Engineer: The target is a DUF5063 domain-containing protein from Deinococcus, possibly just one domain of it: MDQQTAQELMTHIVAPAFELFVERRNASLLELDFALLALSNAVSHFPNISDWPDDAESSLDYAVLSAEISRHWPELGLYDLNTGEGLTDHSSEIGDAIDDLADIALDLGRSLEIAHVNVSGAVSQLRFWYDAHWDDHAADLRKHLTWLLNK

The starting design is a 72-residue minibinder: QELTAAELKARIRAIMSRFMRALQAGDGAAVGVALREFDEIVDYVRKNFRDNPVLDRFIDRVAPIMRRLLNQ

This is the structural model for those sequences.
């Protein structure tokens, strides 16, 4: 992937998704669902494994992101991880929609920081963590959003 | 102690970063250190965070990736 294409992905896909997830800016739950799908589709085509970027210290903090997301997305909370629906007495595994978004946002934000010095490394590291970590978070959250939108 | 699931994920991410950089540099000693650190974290999670499906899935996704990269 050339440097111009990588920069365009960071500018047009990653940065807008980060801003939407963290700041919301009047977005609906439907817009969040669409953004998660669009983000996942885009990142799944990012180049796999390339130069691993330097381990630059991040200014991002999960607790800060989680608090901001929780404040902007009051509809999101705990859910039944197996069904995506609201919790019941029979729920055996519990999902956390704020954790889902915060984990994804942390990876997006770190990718944006890295892109300032190594945009190719930023896109491939984001693809790595998508494959290893948050593709499941995105899928689980989208299942829950479907329930929220149709209840 | 006071380690949360989020702090454990962050530690695993840091271990993976050191592992990837060590592989890229051809530094076998540093690869060995990262692998030992990963094994220690996995043991800690299994002992102290039993029945945590989020951490278990994360570890189960990361561990095969490390193994595959070592065999390259």
């Amino acid at each position: 992937m050339d440097q111009q294409t990588a920069q365009e992905l960071m500018t047009h896909i990653v940065a807008p998704a980060f801003e939407l997830f963290v700041e919301r800016r009047n977005a609906s739950l439907l817009e969040l669902d669409f953004a998660l799908l669009a983000l996942s589709n885009a990142v799944s085509h990012f180049p796999n494994i390339s130069d691993w970027p330097d381990d630059a210290e991040s200014s991002l903090d999960y607790a800060v992101l989680s608090a901001e997301i929780s404040r902007h997305w009051p509809e999101l909370g705990l859910y039944d991880l197996n069904t995506g629906e609201g919790l019941t007495d029979h729920s055996s595994e519990i999902g956390d929609a704020i954790d889902d978004l915060a984990d994804i946002a942390l990876d997006l934000g770190r990718s944006l920081e890295i892109a300032h010095v190594n945009v190719s490394g930023a896109v491939s590291q984001l693809r790595f963590w998508y494959d290893a970590h948050w593709d499941d978070h995105a899928a689980d959250l989208r299942k829950h959003l479907t329930w929220l939108l149709n209840k | 102690q006071e380690l949360t699931a989020a702090e454990l994920k962050a530690r695993i991410r840091a271990i993976m970063s050191r592992f990837m950089r060590a592989l890229q540099a051809g530094d076998g000693a540093a690869v060995g250190v990262a692998l030992r650190e990963f094994d220690e974290i996995v043991d800690y999670v299994r002992k102290n965070f039993r029945d945590n499906p989020v951490l278990d899935r994360f570890i189960d996704r990361v561990a095969p990736i490390m193994r595959r990269l070592l065999n390259q």

Where do they meet?

Analyst: The binder's helices 1 and 3 lie against an acidic target surface, with helical aspartates such as Asp103, Asp107 and Asp136, the rings of Phe128, Trp129 and His133, and a loop carrying Trp52. The structures and the direction of every binding change are computed, with no measurement to confirm them.

Engineer: Each variant is compared with the baseline, the best design so far. What does binder Ser17 to Thr do?

Analyst: It comes out behind in the prediction. Ser17, on helix 1, hydrogen bonds to the target's Trp52, whereas the threonine variant has no reliable pose. The branched side chain may fit poorly there, but that is an inference.

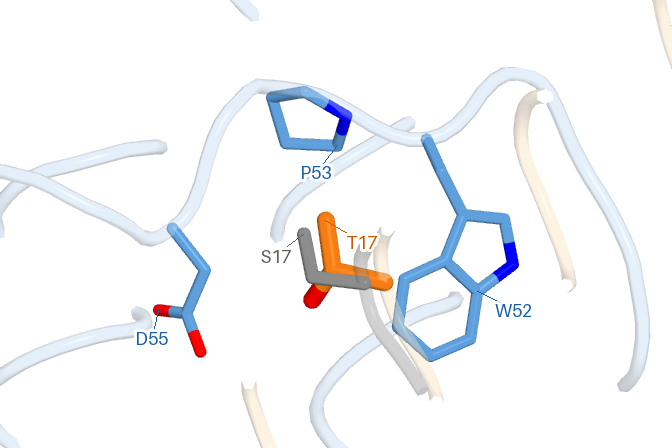
Ser17 to Thr near target Trp52 and Asp55, with the old side chain gray, the new one orange and target residues blue. In every panel, a dashed line is a polar contact in that particular model; the text follows the consensus of the predictions, so the two can differ.

Engineer: And Arg21 to Gln, one turn along?

Analyst: That also falls behind in the prediction. Arginine rests on the target's Trp52 and forms a salt bridge with its Asp54. Glutamine is shorter and uncharged, which may suit this acidic loop less, though its placement is too uncertain to tell.

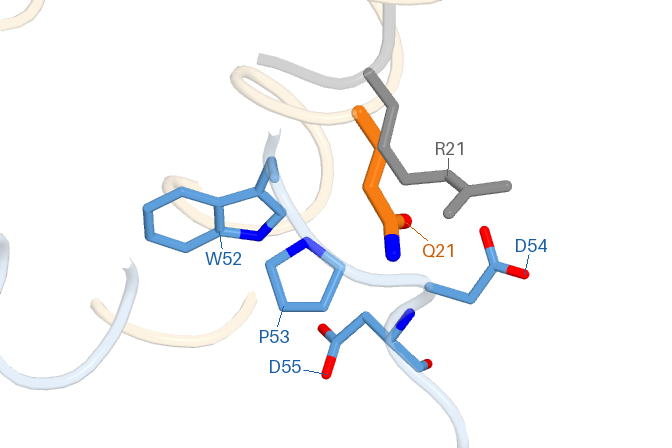
Arg21 to Gln beside target Trp52 and Asp54.

Engineer: What about Ala6 to Thr?

Analyst: The prediction has it about level, so the baseline stays. Either residue, early in helix 1, sits against the target's Tyr62, and the added hydroxyl finds no new partner.

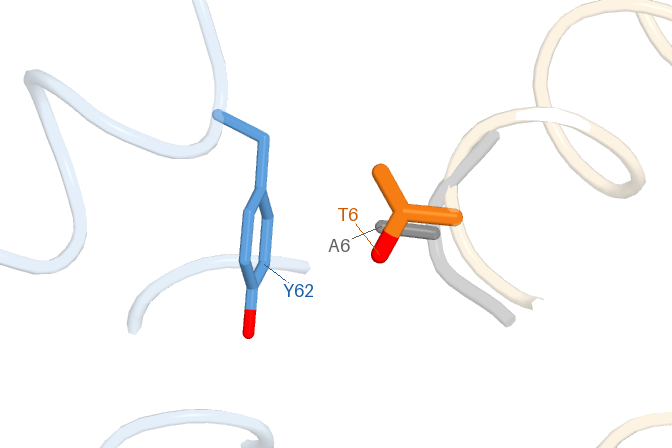
Ala6 to Thr beside target Tyr62.

Engineer: How does Arg13 to Tyr fare?

Analyst: It comes out far ahead in the prediction and becomes the baseline. On helix 1, arginine pairs with the target's Asp107 and touches Trp129, but lies near the like charge of Arg110. Tyrosine packs against target Asp107, Trp129 and His133, and hydrogen bonds to both Asp107 and His133. It probably gains by fitting a ring among rings, keeping a polar link and removing the repulsion.

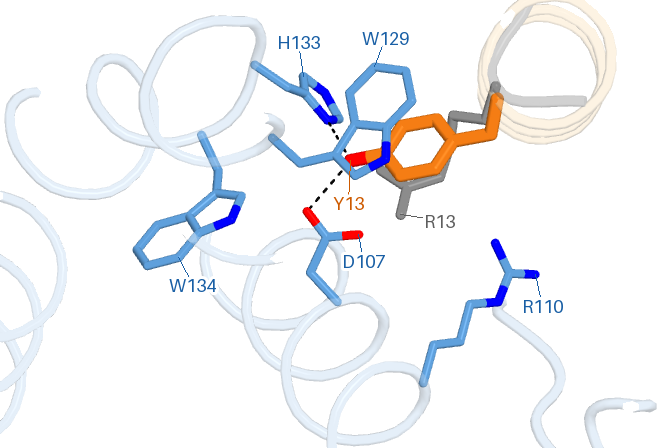
Arg13 to Tyr among target Asp107, Arg110, Trp129 and His133.

Engineer: With Tyr13 in place, what of Arg11 to Ala?

Analyst: The prediction puts it far behind. Arg11, on helix 1, has no lasting contact with the target, yet without it the complex cannot be placed with confidence. Contacts don't explain this; the binder's own fold or overall charge may be involved.

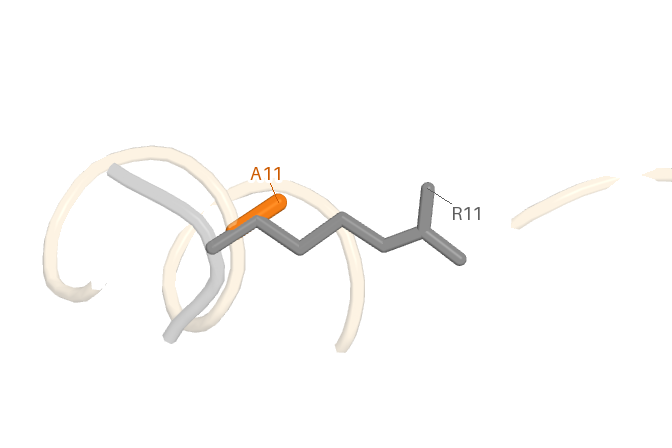
Arg11 to Ala, with no target residue close enough to draw.

Engineer: Suppose Ser17 to Gly comes together with Arg61 to Gln.

Analyst: The pair lands far behind in the prediction. Ser17 hydrogen bonds to target Trp52 and Asp55, while glycine only grazes Asp55. Arg61, on helix 3, forms salt bridges with target Asp135 and Asp136; glutamine bonds to His133 and His137 instead. The binder shifts, and its Tyr13 loses hold of target Asp107. Either edit could be responsible.

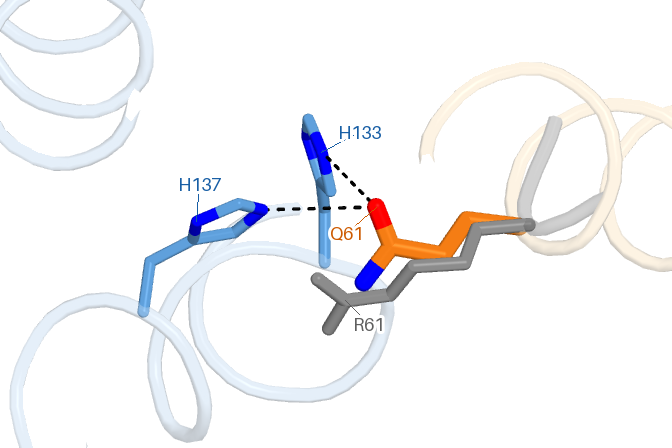
Arg61 to Gln near target His133 and His137, with the old binder laid onto the new pose.

Engineer: What happens with Phe58 to Leu?

Analyst: It trails the baseline in the prediction. From helix 3, phenylalanine spans the target's Trp129, Ala132 and His133. Leucine is still hydrophobic but reaches only His133, suggesting that this patch needs the breadth of a ring.

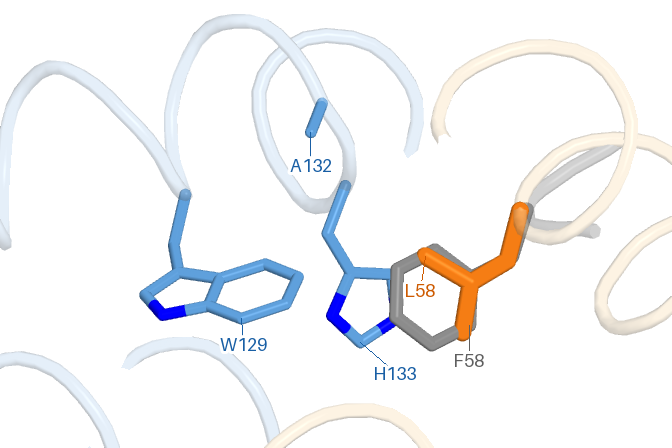
Phe58 to Leu against target Trp129, Ala132 and His133.

Engineer: And Leu69 to Ile, further along that helix?

Analyst: Far behind, in the prediction. Neither residue steadily touches the target, but contacts elsewhere go, including the salt bridge from binder Arg57 to target Asp136. Branching close to the backbone might disturb the binder's own packing, though the cause is unclear.

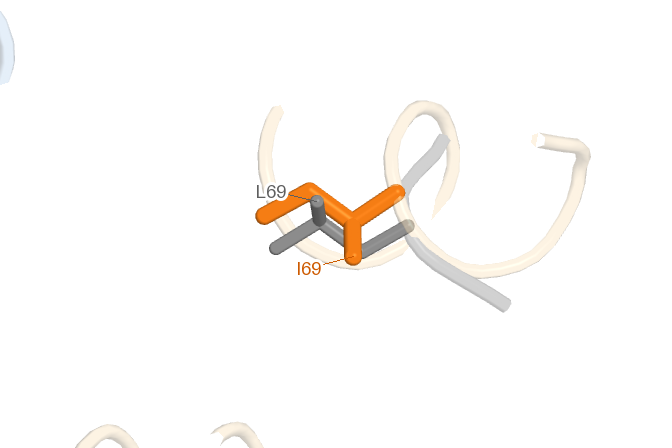
Leu69 to Ile, with no target residue within drawing range.

Engineer: Where does Gln24 to Ser stand?

Analyst: It comes out far behind in the prediction. Gln24, late in helix 1, lies against the target's Asp51 and Trp52 and hydrogen bonds to the Trp52 backbone. The serine variant yields no trustworthy pose, plausibly because serine is too short to secure that loop.

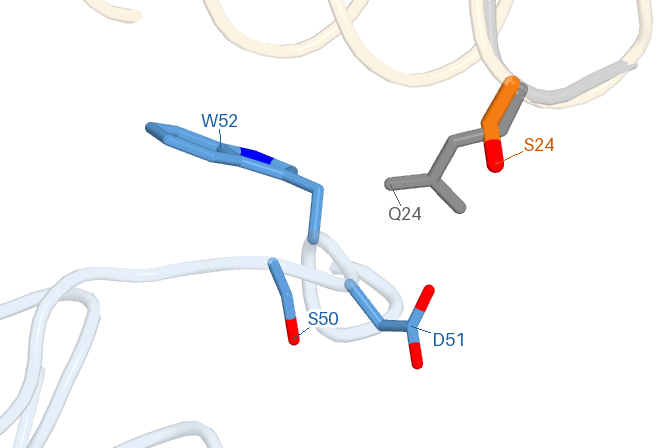
Gln24 to Ser near target Asp51 and Trp52, with the variant laid onto the earlier design's pose.

Engineer: How about Ala6 to Arg together with Val54 to Gln?

Analyst: That variant comes out ahead in the prediction, and both edits join the baseline. Arg6 rests on the target's Tyr62, as alanine does. On helix 3, valine only brushes target Leu81 and His137, while glutamine packs against both and hydrogen bonds to Asp140. The contacts change more at position 54, but arginine adds positive charge near an acidic surface, so neither edit can take sole credit.

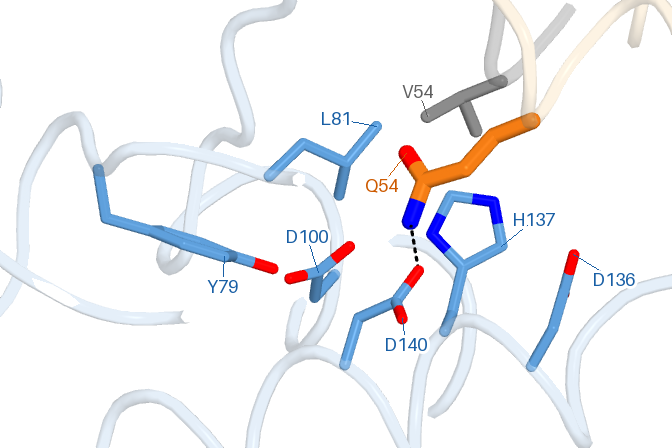
Val54 to Gln among target Leu81, His137 and Asp140.

Engineer: What does Ser17 to Asp do on that baseline?

Analyst: It finishes roughly even in the prediction and is not kept. Aspartate retains the hydrogen bond to the target's Trp52 and packs against it, but trades serine's bond with Asp55 for a like-charge encounter. Those effects may cancel.

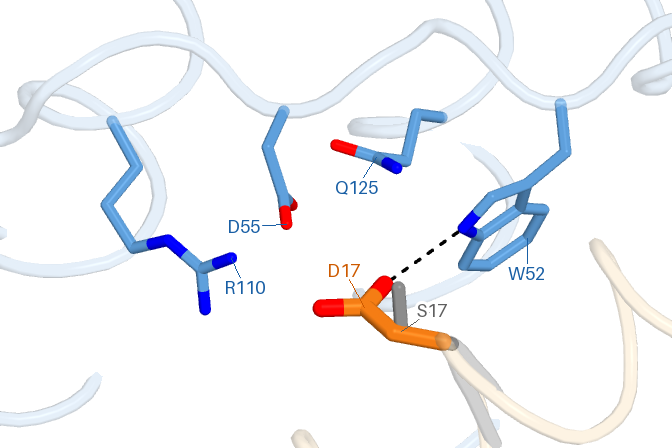
Ser17 to Asp near target Trp52 and Asp55.

Engineer: And Ile12 to Val with Gln54 to Asn?

Analyst: Together they come out behind in the prediction. At position 12 on helix 1, either residue scarcely meets the target's Trp129. Asparagine, one carbon shorter than glutamine, keeps target His137 but loses Leu81 and the bond to Asp140. Lost reach is a plausible cause, although valine could contribute.

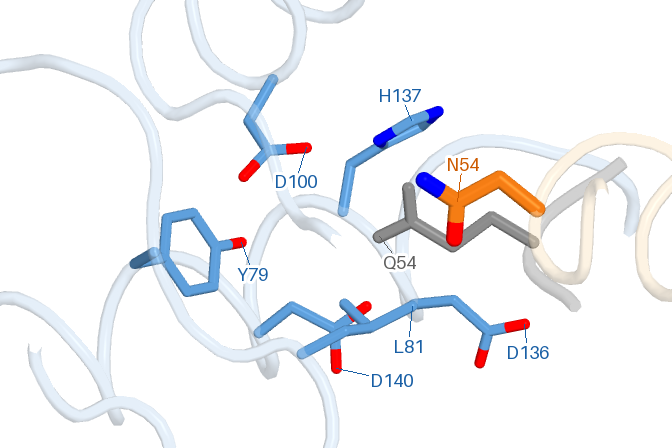
Gln54 to Asn near target Leu81, His137 and Asp140.

Engineer: What about Phe58 to Asn?

Analyst: The prediction leaves it far behind. Asparagine touches the target's His133 and hydrogen bonds to the Ala132 backbone, but gives up phenylalanine's packing on Trp129 and Ala132. As with leucine, less of the patch is covered, and one polar bond apparently cannot compensate.

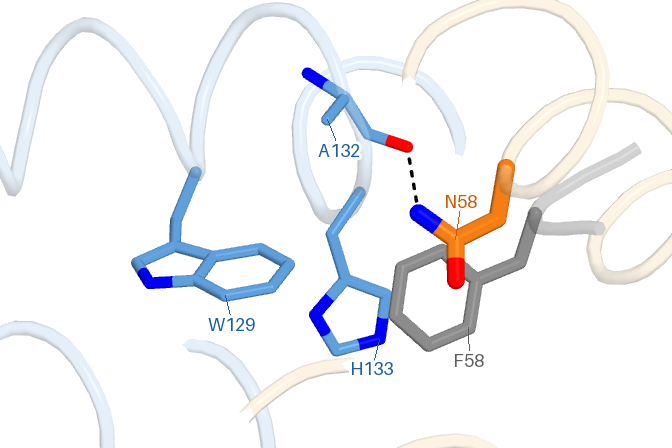
Phe58 to Asn beside target Trp129, Ala132 and His133.

Engineer: How does Arg61 to Val compare?

Analyst: It drops far behind in the prediction. Both residues touch the target's Ala132, but valine cannot make arginine's salt bridge to Asp135. That points to a need for length and positive charge here.

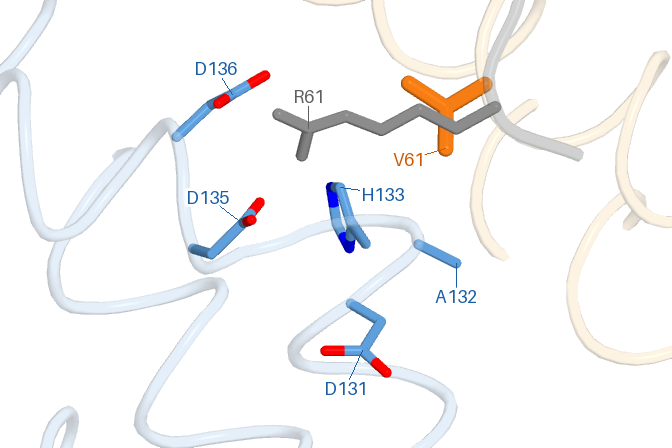
Arg61 to Val near target Ala132 and Asp135.

Engineer: And Lys9 to Pro?

Analyst: This one also ends up far behind in the prediction. Lysine bridges the target's Asp99 and Asp103 and touches His133; proline keeps only His133. Besides removing the charge, proline lacks a backbone hydrogen bond donor and may distort helix 1.

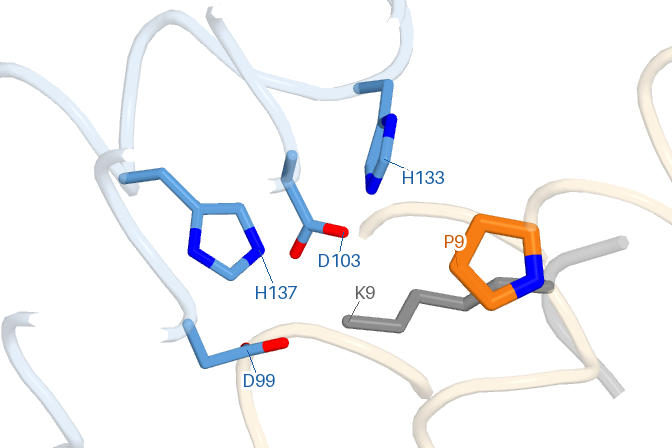
Lys9 to Pro near target Asp99, Asp103 and His133.

Engineer: What comes of Arg61 to Lys?

Analyst: It moves ahead in the prediction and is carried forward. Lysine keeps the contacts with target Ala132 and Asp135, and adds a salt bridge to Asp136 and a hydrogen bond to the Asp131 backbone. Arginine makes those too in earlier designs, so lysine's compact charged tip may simply fit this baseline better. Elsewhere, binder Arg21 regains its bridge to target Asp54, and binder Gln54 bonds to target Asp100.

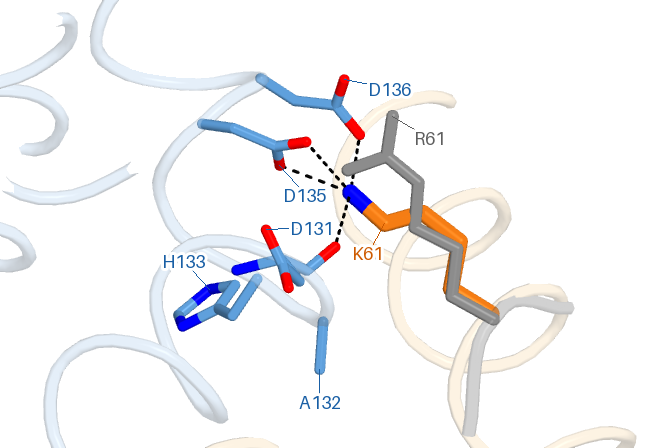
Arg61 to Lys among target Asp131, Ala132, Asp135 and Asp136.

Engineer: With Lys61 kept, what does binder Pro53 to Val do?

Analyst: The prediction is essentially a tie, leaving the baseline unchanged. At the start of helix 3, both residues pack against the target's Leu81 and Glu93. Binder Arg21 loses its salt bridge, so that link alone seems not to be decisive.

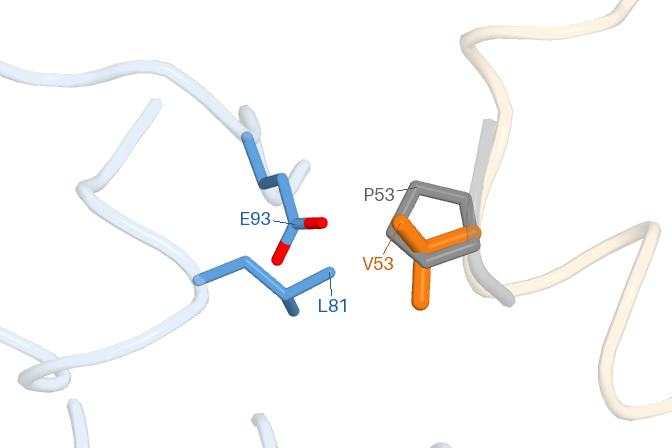
Binder Pro53 to Val against target Leu81 and Glu93.

Engineer: What about Tyr13 to Asn plus Gln54 to Thr?

Analyst: They come out far behind in the prediction. Asn13 meets target Trp52 and Trp129 but loses Asp107 and His133. Thr54 makes no stable contact, where glutamine bonds to target Asp100, His137 and Asp140. The binder moves, and its Lys9 leaves target Asp99 and Asp103 for Asp107. Both helices lose a foothold, so the edits' effects cannot be separated.

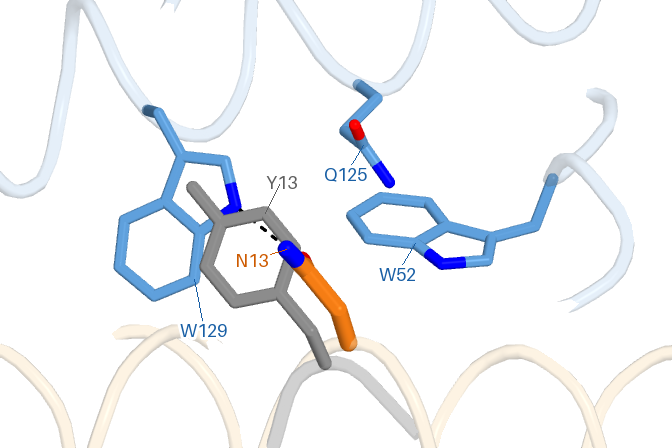
Tyr13 to Asn near target Trp52 and Trp129, with the old binder laid onto the new pose.

Engineer: And Tyr13 to Phe?

Analyst: It falls far behind in the prediction. The ring still packs on the target's Trp129 and His133, but the hydrogen bonds to Asp107 and His133 vanish, along with the packing on Asp107. Only the hydroxyl is removed, which suggests it is central to tyrosine's advantage.

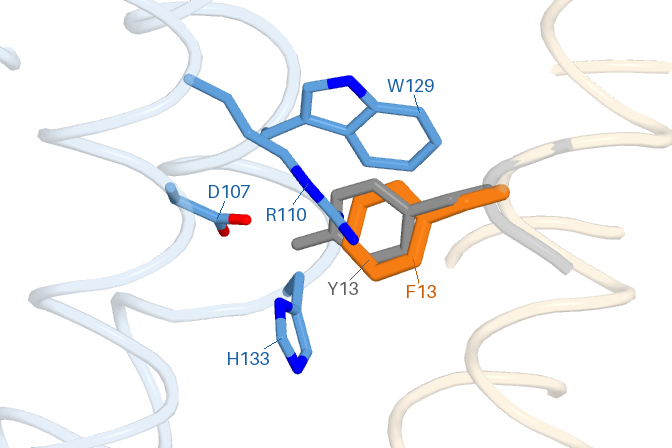
Tyr13 to Phe among target Asp107, Trp129 and His133.

Engineer: Which design is best overall?

Analyst: The one carrying Ala6 to Arg, Arg13 to Tyr, Val54 to Gln and Arg61 to Lys. It comes out far ahead of the start in the prediction, with a confidently modelled interface.

Its sequence is: QELTARELKARIYAIMSRFMRALQAGDGAAVGVALREFDEIVDYVRKNFRDNPQLDRFIDKVAPIMRRLLNQ

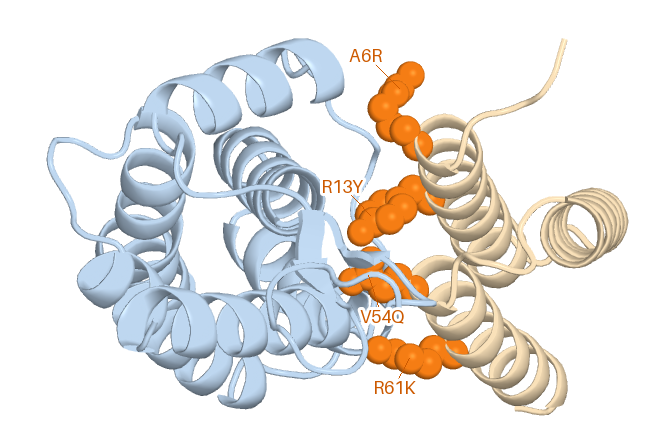
The final complex, with the target pale blue, the binder pale orange and side chains that differ from the start as orange spheres.

Engineer: So what does this target want from a binder?

Analyst: The predictions favor aromatic packing flanked by positive charge. Binder Tyr13 supplies both a ring and a hydroxyl, while Phe58 covers target Trp129, Ala132 and His133. Binder Met16, Met20 and Ile65 add hydrophobic contact, though no variant tests them. Long basic side chains suit binder positions 9, 21, 57 and 61, facing target aspartates, with lysine preferred at 61. Glutamine's reach suits position 24 and probably 54, where the evidence comes from paired edits. Position 17 accepts serine or aspartate, and positions 6 and 53 show some tolerance.

The predictions argue against smaller replacements for the two rings, shortened polar side chains, lost positive charge, threonine at 17 and proline at 9. They also favor keeping binder Arg11 and Leu69, which appear to matter without steadily touching the target.